Target sequence, the GAF domain of the glycerol metabolism operon regulatory protein from Citrobacter freundii: ALLTIAQAALEDAWEFMDGRPCALLILDESACILSRCGDPQTVEQLAELGFRDGSYCAESIIGSCALSLATMPGQPTKTSGDQHFKQALHPWSFCSTPVFDNHGRLFGSISLCCLVEHECVSDLSLTLAIAREVGNSL
Starting binder sequence, a minibinder of 70 residues: MSEELKKLIVKLIKEDKRFRGIKDDDEIVDVAYDALDEVNTLDDIKSESDLKSWLRPIKYAVKVHLRRKQ

Modelled complex:
Amino acid sequence: ALLTIAQAALEDAWEFMDGRPCALLILDESACILSRCGDPQTVEQLAELGFRDGSYCAESIIGSCALSLATMPGQPTKTSGDQHFKQALHPWSFCSTPVFDNHGRLFGSISLCCLVEHECVSDLSLTLAIAREVGNSL
Amino acid sequence: MSEELKKLIVKLIKEDKRFRGIKDDDEIVDVAYDALDEVNTLDDIKSESDLKSWLRPIKYAVKVHLRRKQ
């Protein structure tokens, strides 16, 4: 249910990105990547860093990153640049928001990823809007 | 919120052909205000440039709103 609903919401959001070099990710409650979409080059760059379907993004694995923090402790988080423990992530910006259903149950998270030079001030709020729509549909 | 900001929101949203057919300008403004207020950004919008940096979340919110009306 999470994946199907979230994929539809990401399609809506991607429409307004107008080809922006970014990727949108769906993670489950264990910070496992379930699906990725967005700019094909950006998606491939992230895949080369190990961010593929089935990859775990827990803090114990990748260090401090919004991908790990959005589901543990479970709040909207942005991390960028030298905030990341891993040097390979220093060029990157991540905005992630947890997905809760109407009963407060955590189902996963929605993330927007891009190189720092392409980050936008509104990125976290976009993940909030997407995560809210997904949660309301669960 | 100033009347100038309301007019600017409508102008920028309707520049996108995907939203040009919306007849109720107050509806657009209400959705945009809710989206900006949710992230405590409404008071931070001082210019057209500020508003443009927030258009993607606003456009997403408007699209979701219109889909729910179908």

The target belongs to a protein that regulates genes for glycerol use. Every structure and every binding outcome described here was computed; none was measured in a laboratory.

The binding site lay on two helical stretches of the target and the loops beside them. One stretch supplied Ala9, Asp12, Ala13, Glu15, Phe16 and Met17; the other supplied Ser122, Ser125, Leu126, Leu128, Ala129, Ile130, Arg132 and Glu133. Loop residues Asp18, Arg20, Cys120 and Val121 completed it. The surface was mixed: a greasy strip containing Phe16, Leu126, Ala129 and Ile130, with acidic residues around it (Asp12, Glu15, Asp18 and Glu133).

The starting binder met this surface mostly through its third helix. Binder Tyr60 sat over the target's Asp12, Ala13, Leu126, Ala129 and Ile130. Binder Trp54 and Pro57 covered the target's serines and their neighbors, while binder Lys59 and Phe19 lay against the target's Phe16. Binder Arg18, Lys63, Arg67 and Arg68 formed salt bridges with the acidic residues, and binder Glu38 paired with the target's Arg132. This design was the first baseline.

The first candidate carried S53E, on the binder's third helix. It ranked about level with the baseline in silico, so the baseline stayed. Ser53 had made a hydrogen bond from its backbone to the target's Ser122. Glu53 kept that bond and added contact with the target's Val121. The bond did not depend on the side chain, which may be why the swap mattered so little; a charged group beside valine would not be expected to add much.

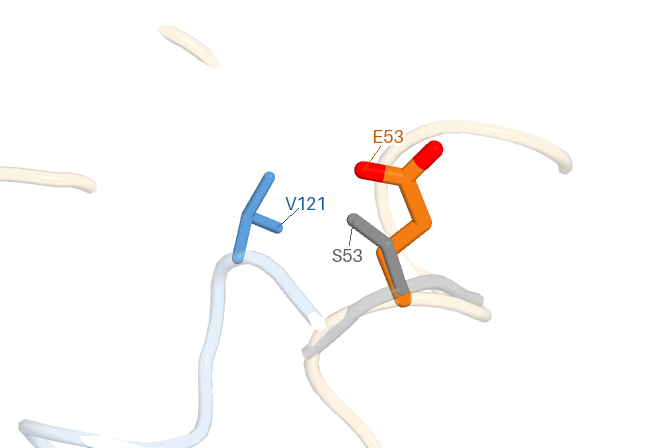
Close-up of S53E near the target's Val121, with the old side chain in gray, the new one in orange and the target's residue in blue. Here and below, any dashes link polar atoms that lie close in one sampled model; the description keeps to bonds found in a majority of the models.

The next candidate combined three mutations on the same helix, R56M/K59M/V64K. It underperformed the baseline in silico and was set aside. In the baseline, the side chain of Arg56 hydrogen-bonded to the backbone of the target's Phe16 and touched Met17, although it also sat near the like-charged Arg20. Lys59 lay on the target's Phe16, and Val64 on the target's Glu133. The model gave no reliable placement for the new side chains. Methionine cannot replace arginine's hydrogen bond, a plausible part of the loss, but the three changes cannot be separated.

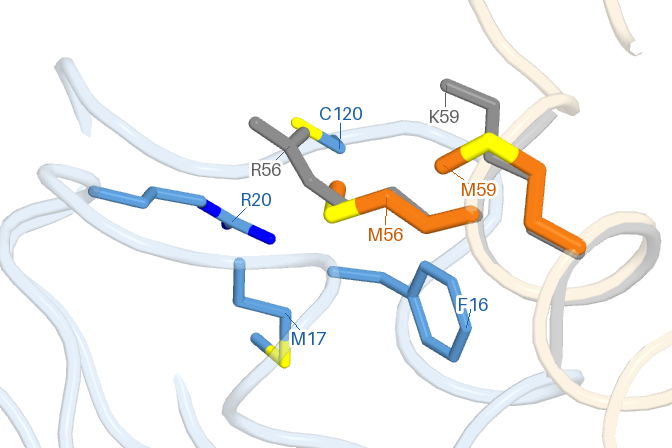
Close-up of R56M and K59M with the target's Phe16, Met17, Arg20 and Cys120.

D16L changed a binder loop residue with no steady contact to the target. The candidate was expected to be a weaker binder, and the baseline was kept. The predicted position of Leu16 was too uncertain to interpret. Since Asp16 had touched nothing consistently, the contacts do not explain the loss.

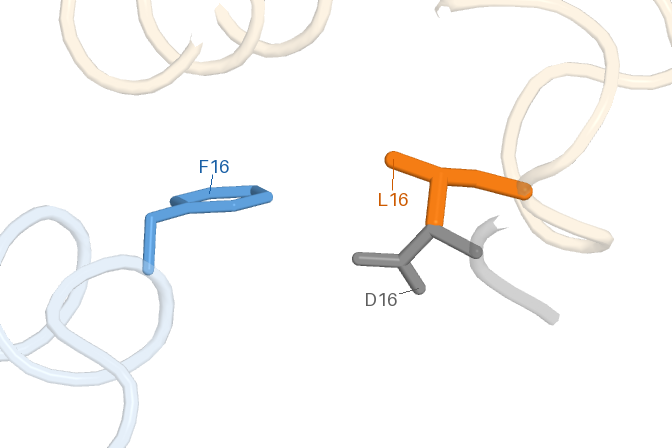
Close-up of D16L and the target's Phe16.

R18H/F19W/K63L altered two neighboring loop residues and one on the third helix. Predicted binding was weaker than the baseline's, so none of the three was carried forward. Arg18 had hydrogen-bonded through its side chain to the backbone of the target's Glu15 and formed salt bridges with Glu15 and Asp18. Phe19 had rested on the target's Phe16, and Lys63 had paired with the target's Asp12 and Glu15. The altered interface was not modelled with confidence. Replacing Lys63 with leucine removed a positive charge from an acidic neighborhood, which may have contributed, though the blame cannot be divided.

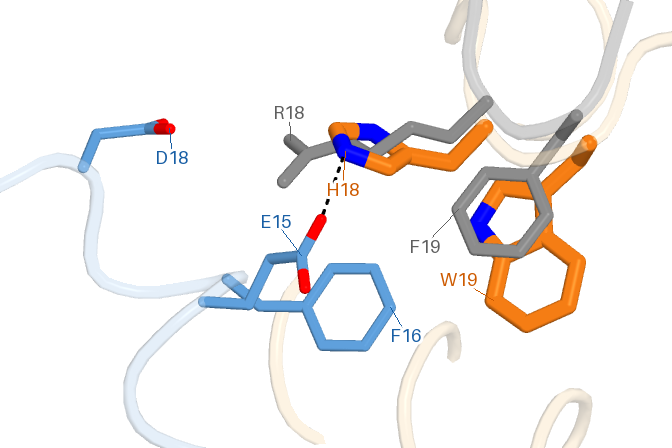
Close-up of R18H and F19W with the target's Glu15, Phe16 and Asp18.

R18N/E38V/Y60W touched three separate parts of the interface. This candidate ranked far worse than the baseline and was dropped. Asparagine and valine both gave up charges that had been paired, Arg18 with the target's Glu15 and Asp18, and Glu38 with its Arg132. Tryptophan replaced a tyrosine that had lain across the target's Asp12, Ala13, Leu126, Ala129 and Ile130. No trustworthy new contacts could be read from the model. The lost charges offer a likely partial reason, but the larger ring at position 60 could also have hurt.

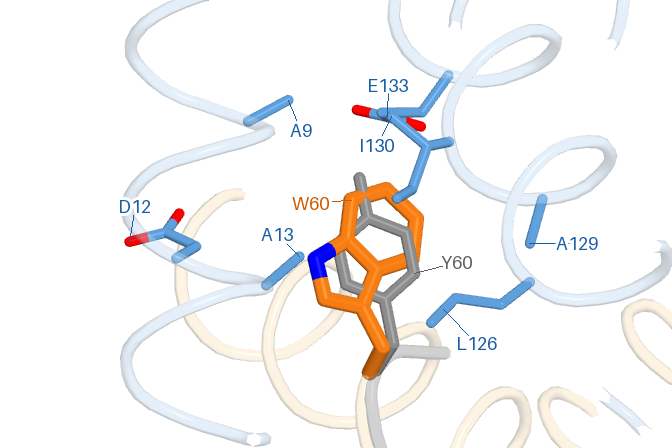
Close-up of Y60W with the target's Ala9, Asp12, Ala13, Leu126, Ala129, Ile130 and Glu133.

Y60R tested position 60 alone. The candidate ranked worse than the unchanged baseline. The tyrosine had spread over a mostly nonpolar patch made by the target's Ala13, Leu126, Ala129 and Ile130, with Asp12 at its side. Arginine could not be placed there confidently. Its charge probably suited the greasy patch poorly, even with an acidic residue nearby.

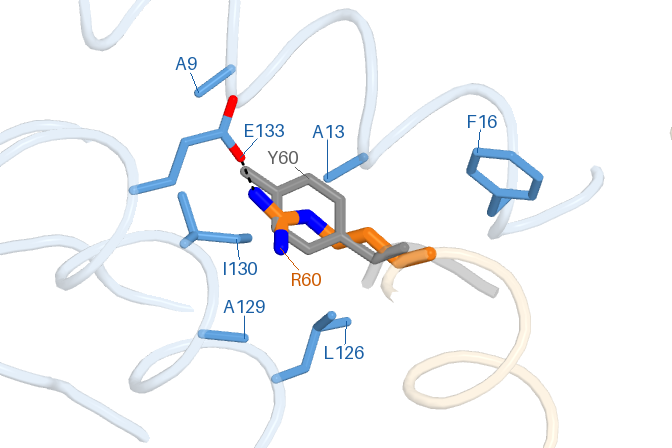
Close-up of Y60R with the target's Ala9, Ala13, Phe16, Leu126, Ala129, Ile130 and Glu133.

P57V exchanged a proline on the third helix for valine. The candidate outperformed the baseline in silico and replaced it. Pro57 had touched the target's Ser122 and Leu126; Val57 kept Leu126 and exchanged Ser122 for Ser125. Valine's nonpolar side chain suits leucine, but proline had met the same leucine, so the contacts only partly account for the gain.

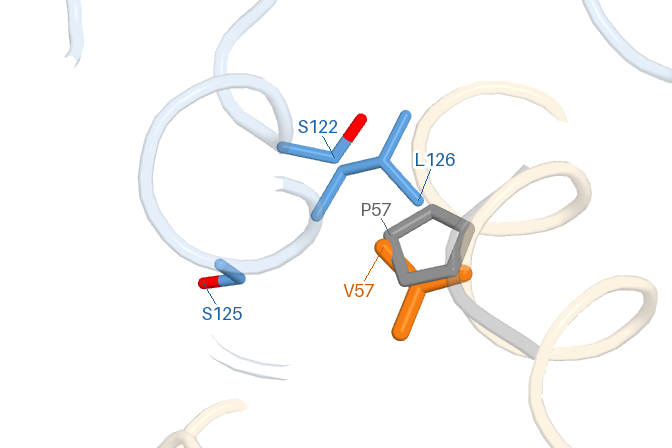
Close-up of P57V with the target's Ser122, Ser125 and Leu126.

F19L, made on the baseline with Val57, changed the binder loop residue facing the target's Phe16. It brought a predicted gain, and the baseline now held Leu19 as well. Phenylalanine and leucine both rested on the target's Phe16. Either is a nonpolar partner for that ring, so the recorded contacts show why leucine was tolerated but not why it did better.

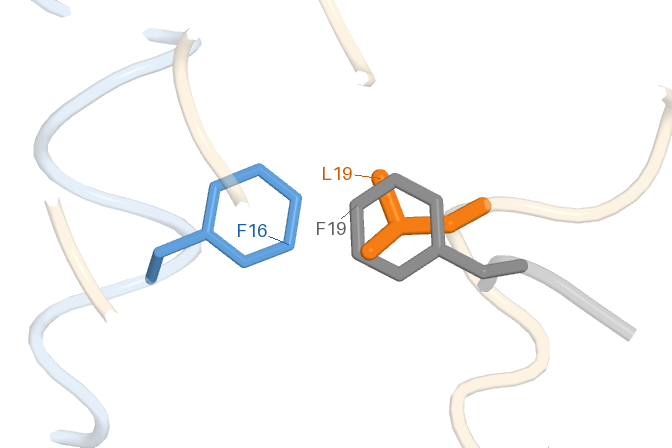
Close-up of F19L against the target's Phe16.

K59V shortened a third-helix side chain that also lay against the target's Phe16. Predicted binding was far weaker, and Lys59 was retained. No dependable position emerged for the valine. Valine is shorter than lysine and carries no charge, so it may have lost reach over Phe16, the favorable charge near an acidic surface, or both.

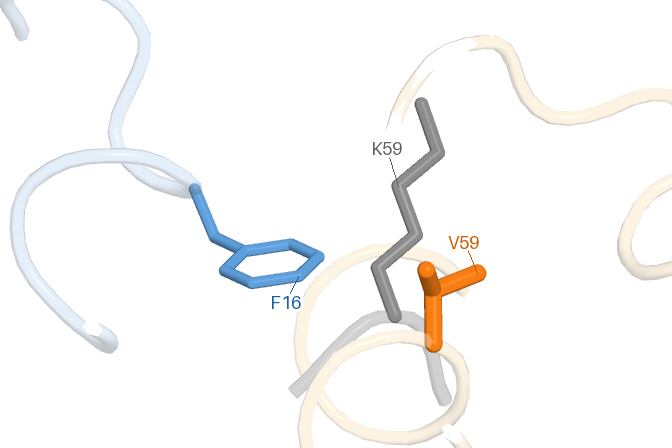
Close-up of K59V near the target's Phe16.

R67Y replaced a positive residue near the end of the binder's third helix. The candidate ranked worse, leaving the baseline as it was. Arg67 had formed a salt bridge with the target's Asp12, whereas Tyr67 made no lasting contact. Two hydrogen bonds elsewhere also disappeared: one from the backbone of binder Glu38 to the target's Arg132, and one from the side chain of binder Arg56 to the backbone of the target's Phe16. Tyrosine has no positive charge to offer Asp12, which probably explains part of the loss.

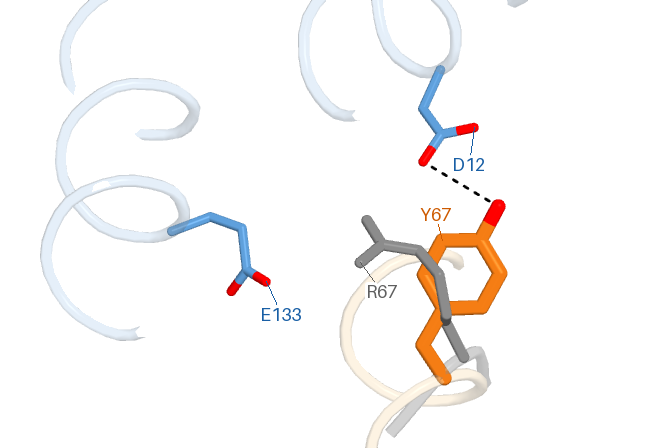
Close-up of R67Y with the target's Asp12 and Glu133.

S53V returned to position 53 with a nonpolar side chain. In silico it was on a par with the baseline, which did not change. The backbone hydrogen bond to the target's Ser122 survived, and Val53 gained contact with the target's Val121. Binder Trp54, however, let go of that same valine. One contact seems to have been traded for another, which fits the flat result.

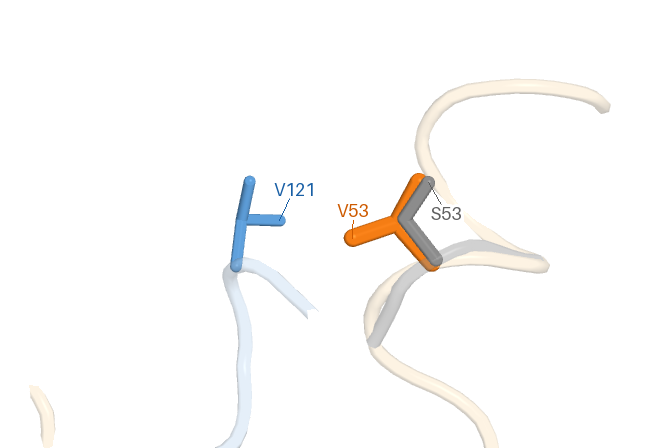
Close-up of S53V beside the target's Val121.

V39L enlarged a nonpolar residue on the binder's second helix. It was predicted to bind about as well as the baseline and was not adopted. Val39 had touched the target's Ser125; Leu39 reached Leu128 instead, while binder Val57 lost its own contact with Ser125. Again, a gain in one place was probably offset by losses in others.

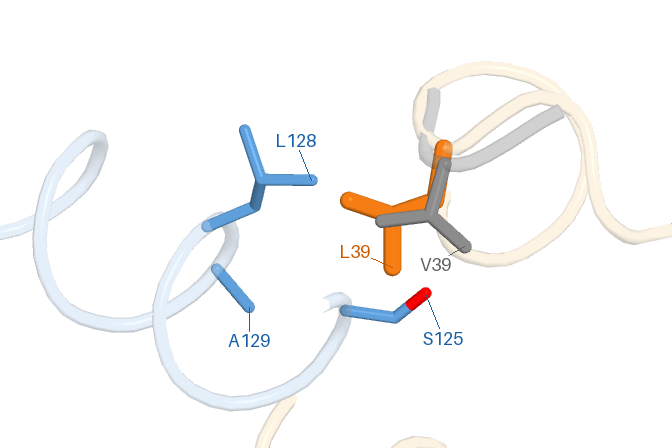
Close-up of V39L with the target's Ser125, Leu128 and Ala129.

R18W put a large aromatic residue at the loop position that had held arginine. The candidate was expected to be a weaker binder, so Arg18 stayed. Tryptophan still lay against the target's Glu15 and Phe16, but the hydrogen bond to the backbone of Glu15 and the salt bridge with Asp18 were gone. Contact alone apparently did not make up for the lost polar and charged interactions.

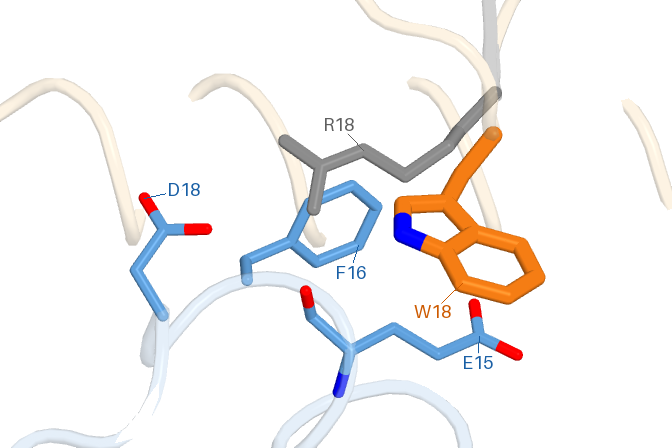
Close-up of R18W with the target's Glu15, Phe16 and Asp18.

Y60F removed only the hydroxyl group from the tyrosine at position 60. The candidate ranked better than the baseline, and Phe60 joined Val57 and Leu19 in it. The ring kept all its earlier neighbors, the target's Asp12, Ala13, Leu126, Ala129 and Ile130, and added Ala9 and Glu133. A fully nonpolar ring probably suits this greasy patch better than one carrying a polar group.

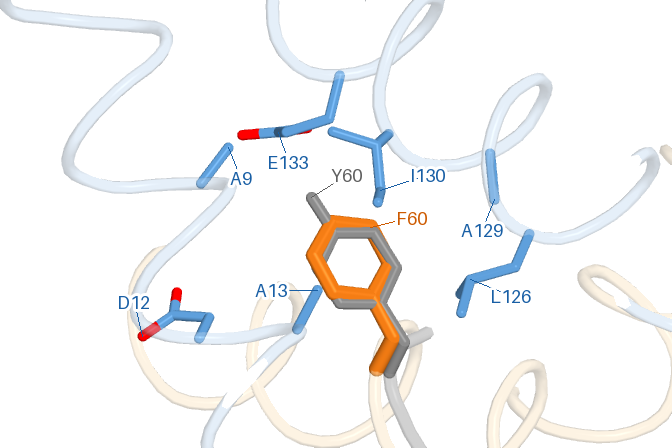
Close-up of Y60F with the target's Ala9, Asp12, Ala13, Leu126, Ala129, Ile130 and Glu133.

W54Y exchanged one aromatic residue on the third helix for a smaller one. Predicted binding was stronger, and Tyr54 entered the baseline. Trp54 had touched the target's Val121, Ser122 and Ser125; Tyr54 kept the two serines and released Val121. Binder Val39 meanwhile gained contact with the target's Ala129. The smaller ring may have let the neighboring helix settle closer, though the contacts do not prove it.

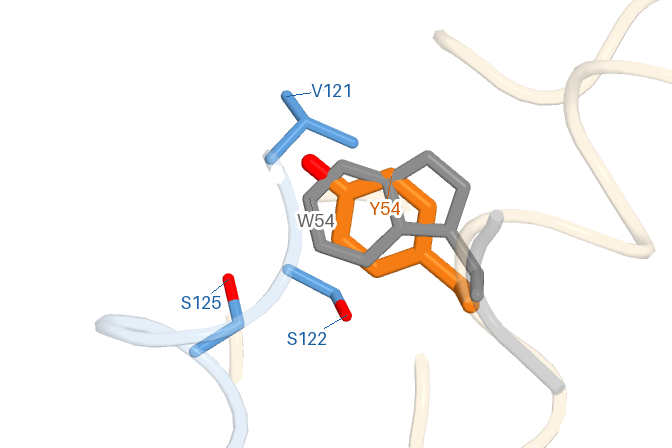
Close-up of W54Y with the target's Val121, Ser122 and Ser125.

E38Q/S53E/R67K combined three polar or charged substitutions. The candidate came out roughly even with the baseline, which was kept. Gln38 retained the backbone hydrogen bond to the target's Arg132 but lost its side-chain contact. Glu53 again kept its backbone bond to Ser122 and touched Val121. Lys67 preserved the salt bridge with the target's Asp12, though not the closer packing. Most of the key interactions survived, which agrees with the small net effect.

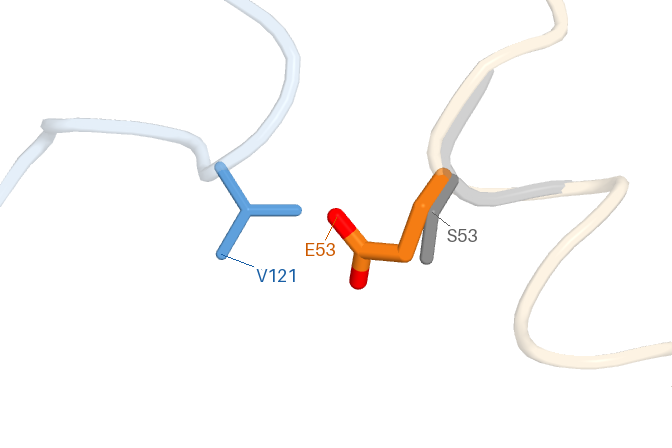
Close-up of S53E near the target's Val121.

N40G/D44K/V64Q joined two loop mutations to one on the third helix. The trio outperformed the baseline in silico and was carried forward whole. Neither Asn40 nor Asp44 had a steady target contact, and their replacements had none either. Gln64 kept Val64's contact with the target's Glu133 and added a hydrogen bond to its Asp12, while binder Lys63 lost its salt bridge with Glu15. A polar side chain between two acidic residues is a reasonable source of the gain, but the loop changes were never tested apart from it.

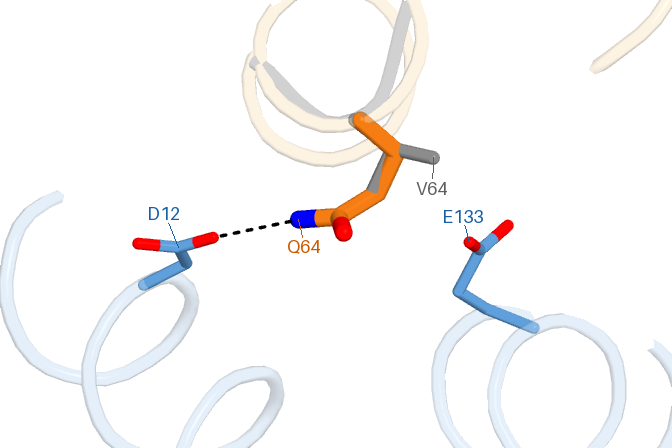
Close-up of V64Q with the target's Asp12 and Glu133.

E38Q was then tried alone. The result was about the same as the baseline, so Glu38 remained. Glutamine made only slight contact with the target's Arg132, and the salt bridge vanished with the negative charge. That loss would be expected to cost something, yet the prediction showed no clear penalty; this pair may contribute little.

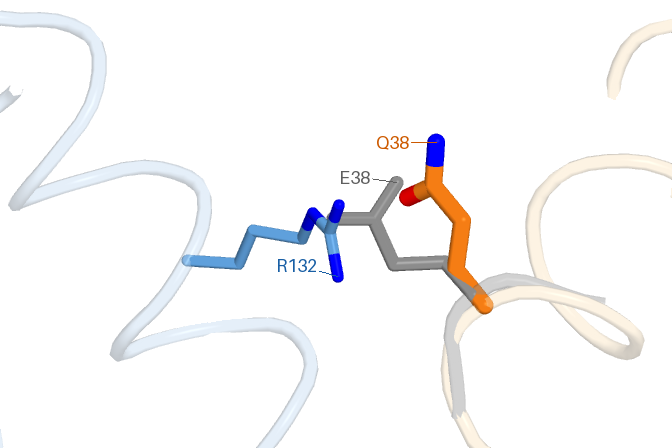
Close-up of E38Q near the target's Arg132.

The best design was therefore the baseline carrying F19L/N40G/D44K/W54Y/P57V/Y60F/V64Q, predicted to be a far stronger binder than the starting design, with a confidently modelled interface.

Final binder sequence: MSEELKKLIVKLIKEDKRLRGIKDDDEIVDVAYDALDEVGTLDKIKSESDLKSYLRVIKFAVKQHLRRKQ

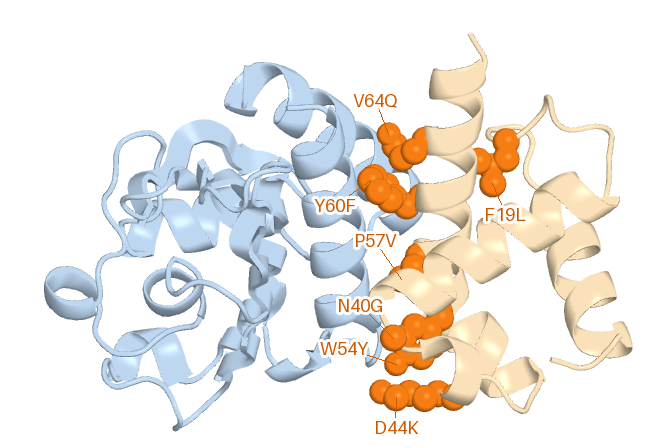
The whole final complex, with the target in pale blue, the binder in pale orange and the side chains that differ from the start as orange spheres.

The predictions favor a binder that presses a nonpolar center onto this target and surrounds it with positive charge. Position 60 of the binder is the center. It wants phenylalanine, which covers the target's Ala13, Leu126, Ala129 and Ile130; tyrosine ranked lower, arginine lower still, and tryptophan failed in a combination that leaves its own effect unclear. Around it, the predictions prefer valine at 57, tyrosine over tryptophan at 54, and leucine over phenylalanine at 19, against the target's Phe16.

The rim should answer the target's acidic residues. Arginine at 18 is favored for its hydrogen bond and salt bridge near Glu15 and Asp18, and tryptophan was no substitute. Lysine at 59 should stay, since valine there was costly. Position 67 needs a positive charge facing Asp12: tyrosine ranked worse, while lysine was tolerated within a combination. Arginine at 56 and lysine at 63 are sensible to keep, although their replacements were tested only alongside other mutations. Glutamine at 64 looks favorable on the same terms.

Positions 38, 39 and 53 offer more freedom. Glutamine at 38, leucine at 39, and glutamate or valine at 53 changed little, though valine at 38 appeared in a candidate that did far worse. What to avoid is charge over the nonpolar center, loss of positive charge along the acidic rim, and the assumption that residues without contacts are free to change: leucine at 16 ranked worse for reasons the contacts do not show.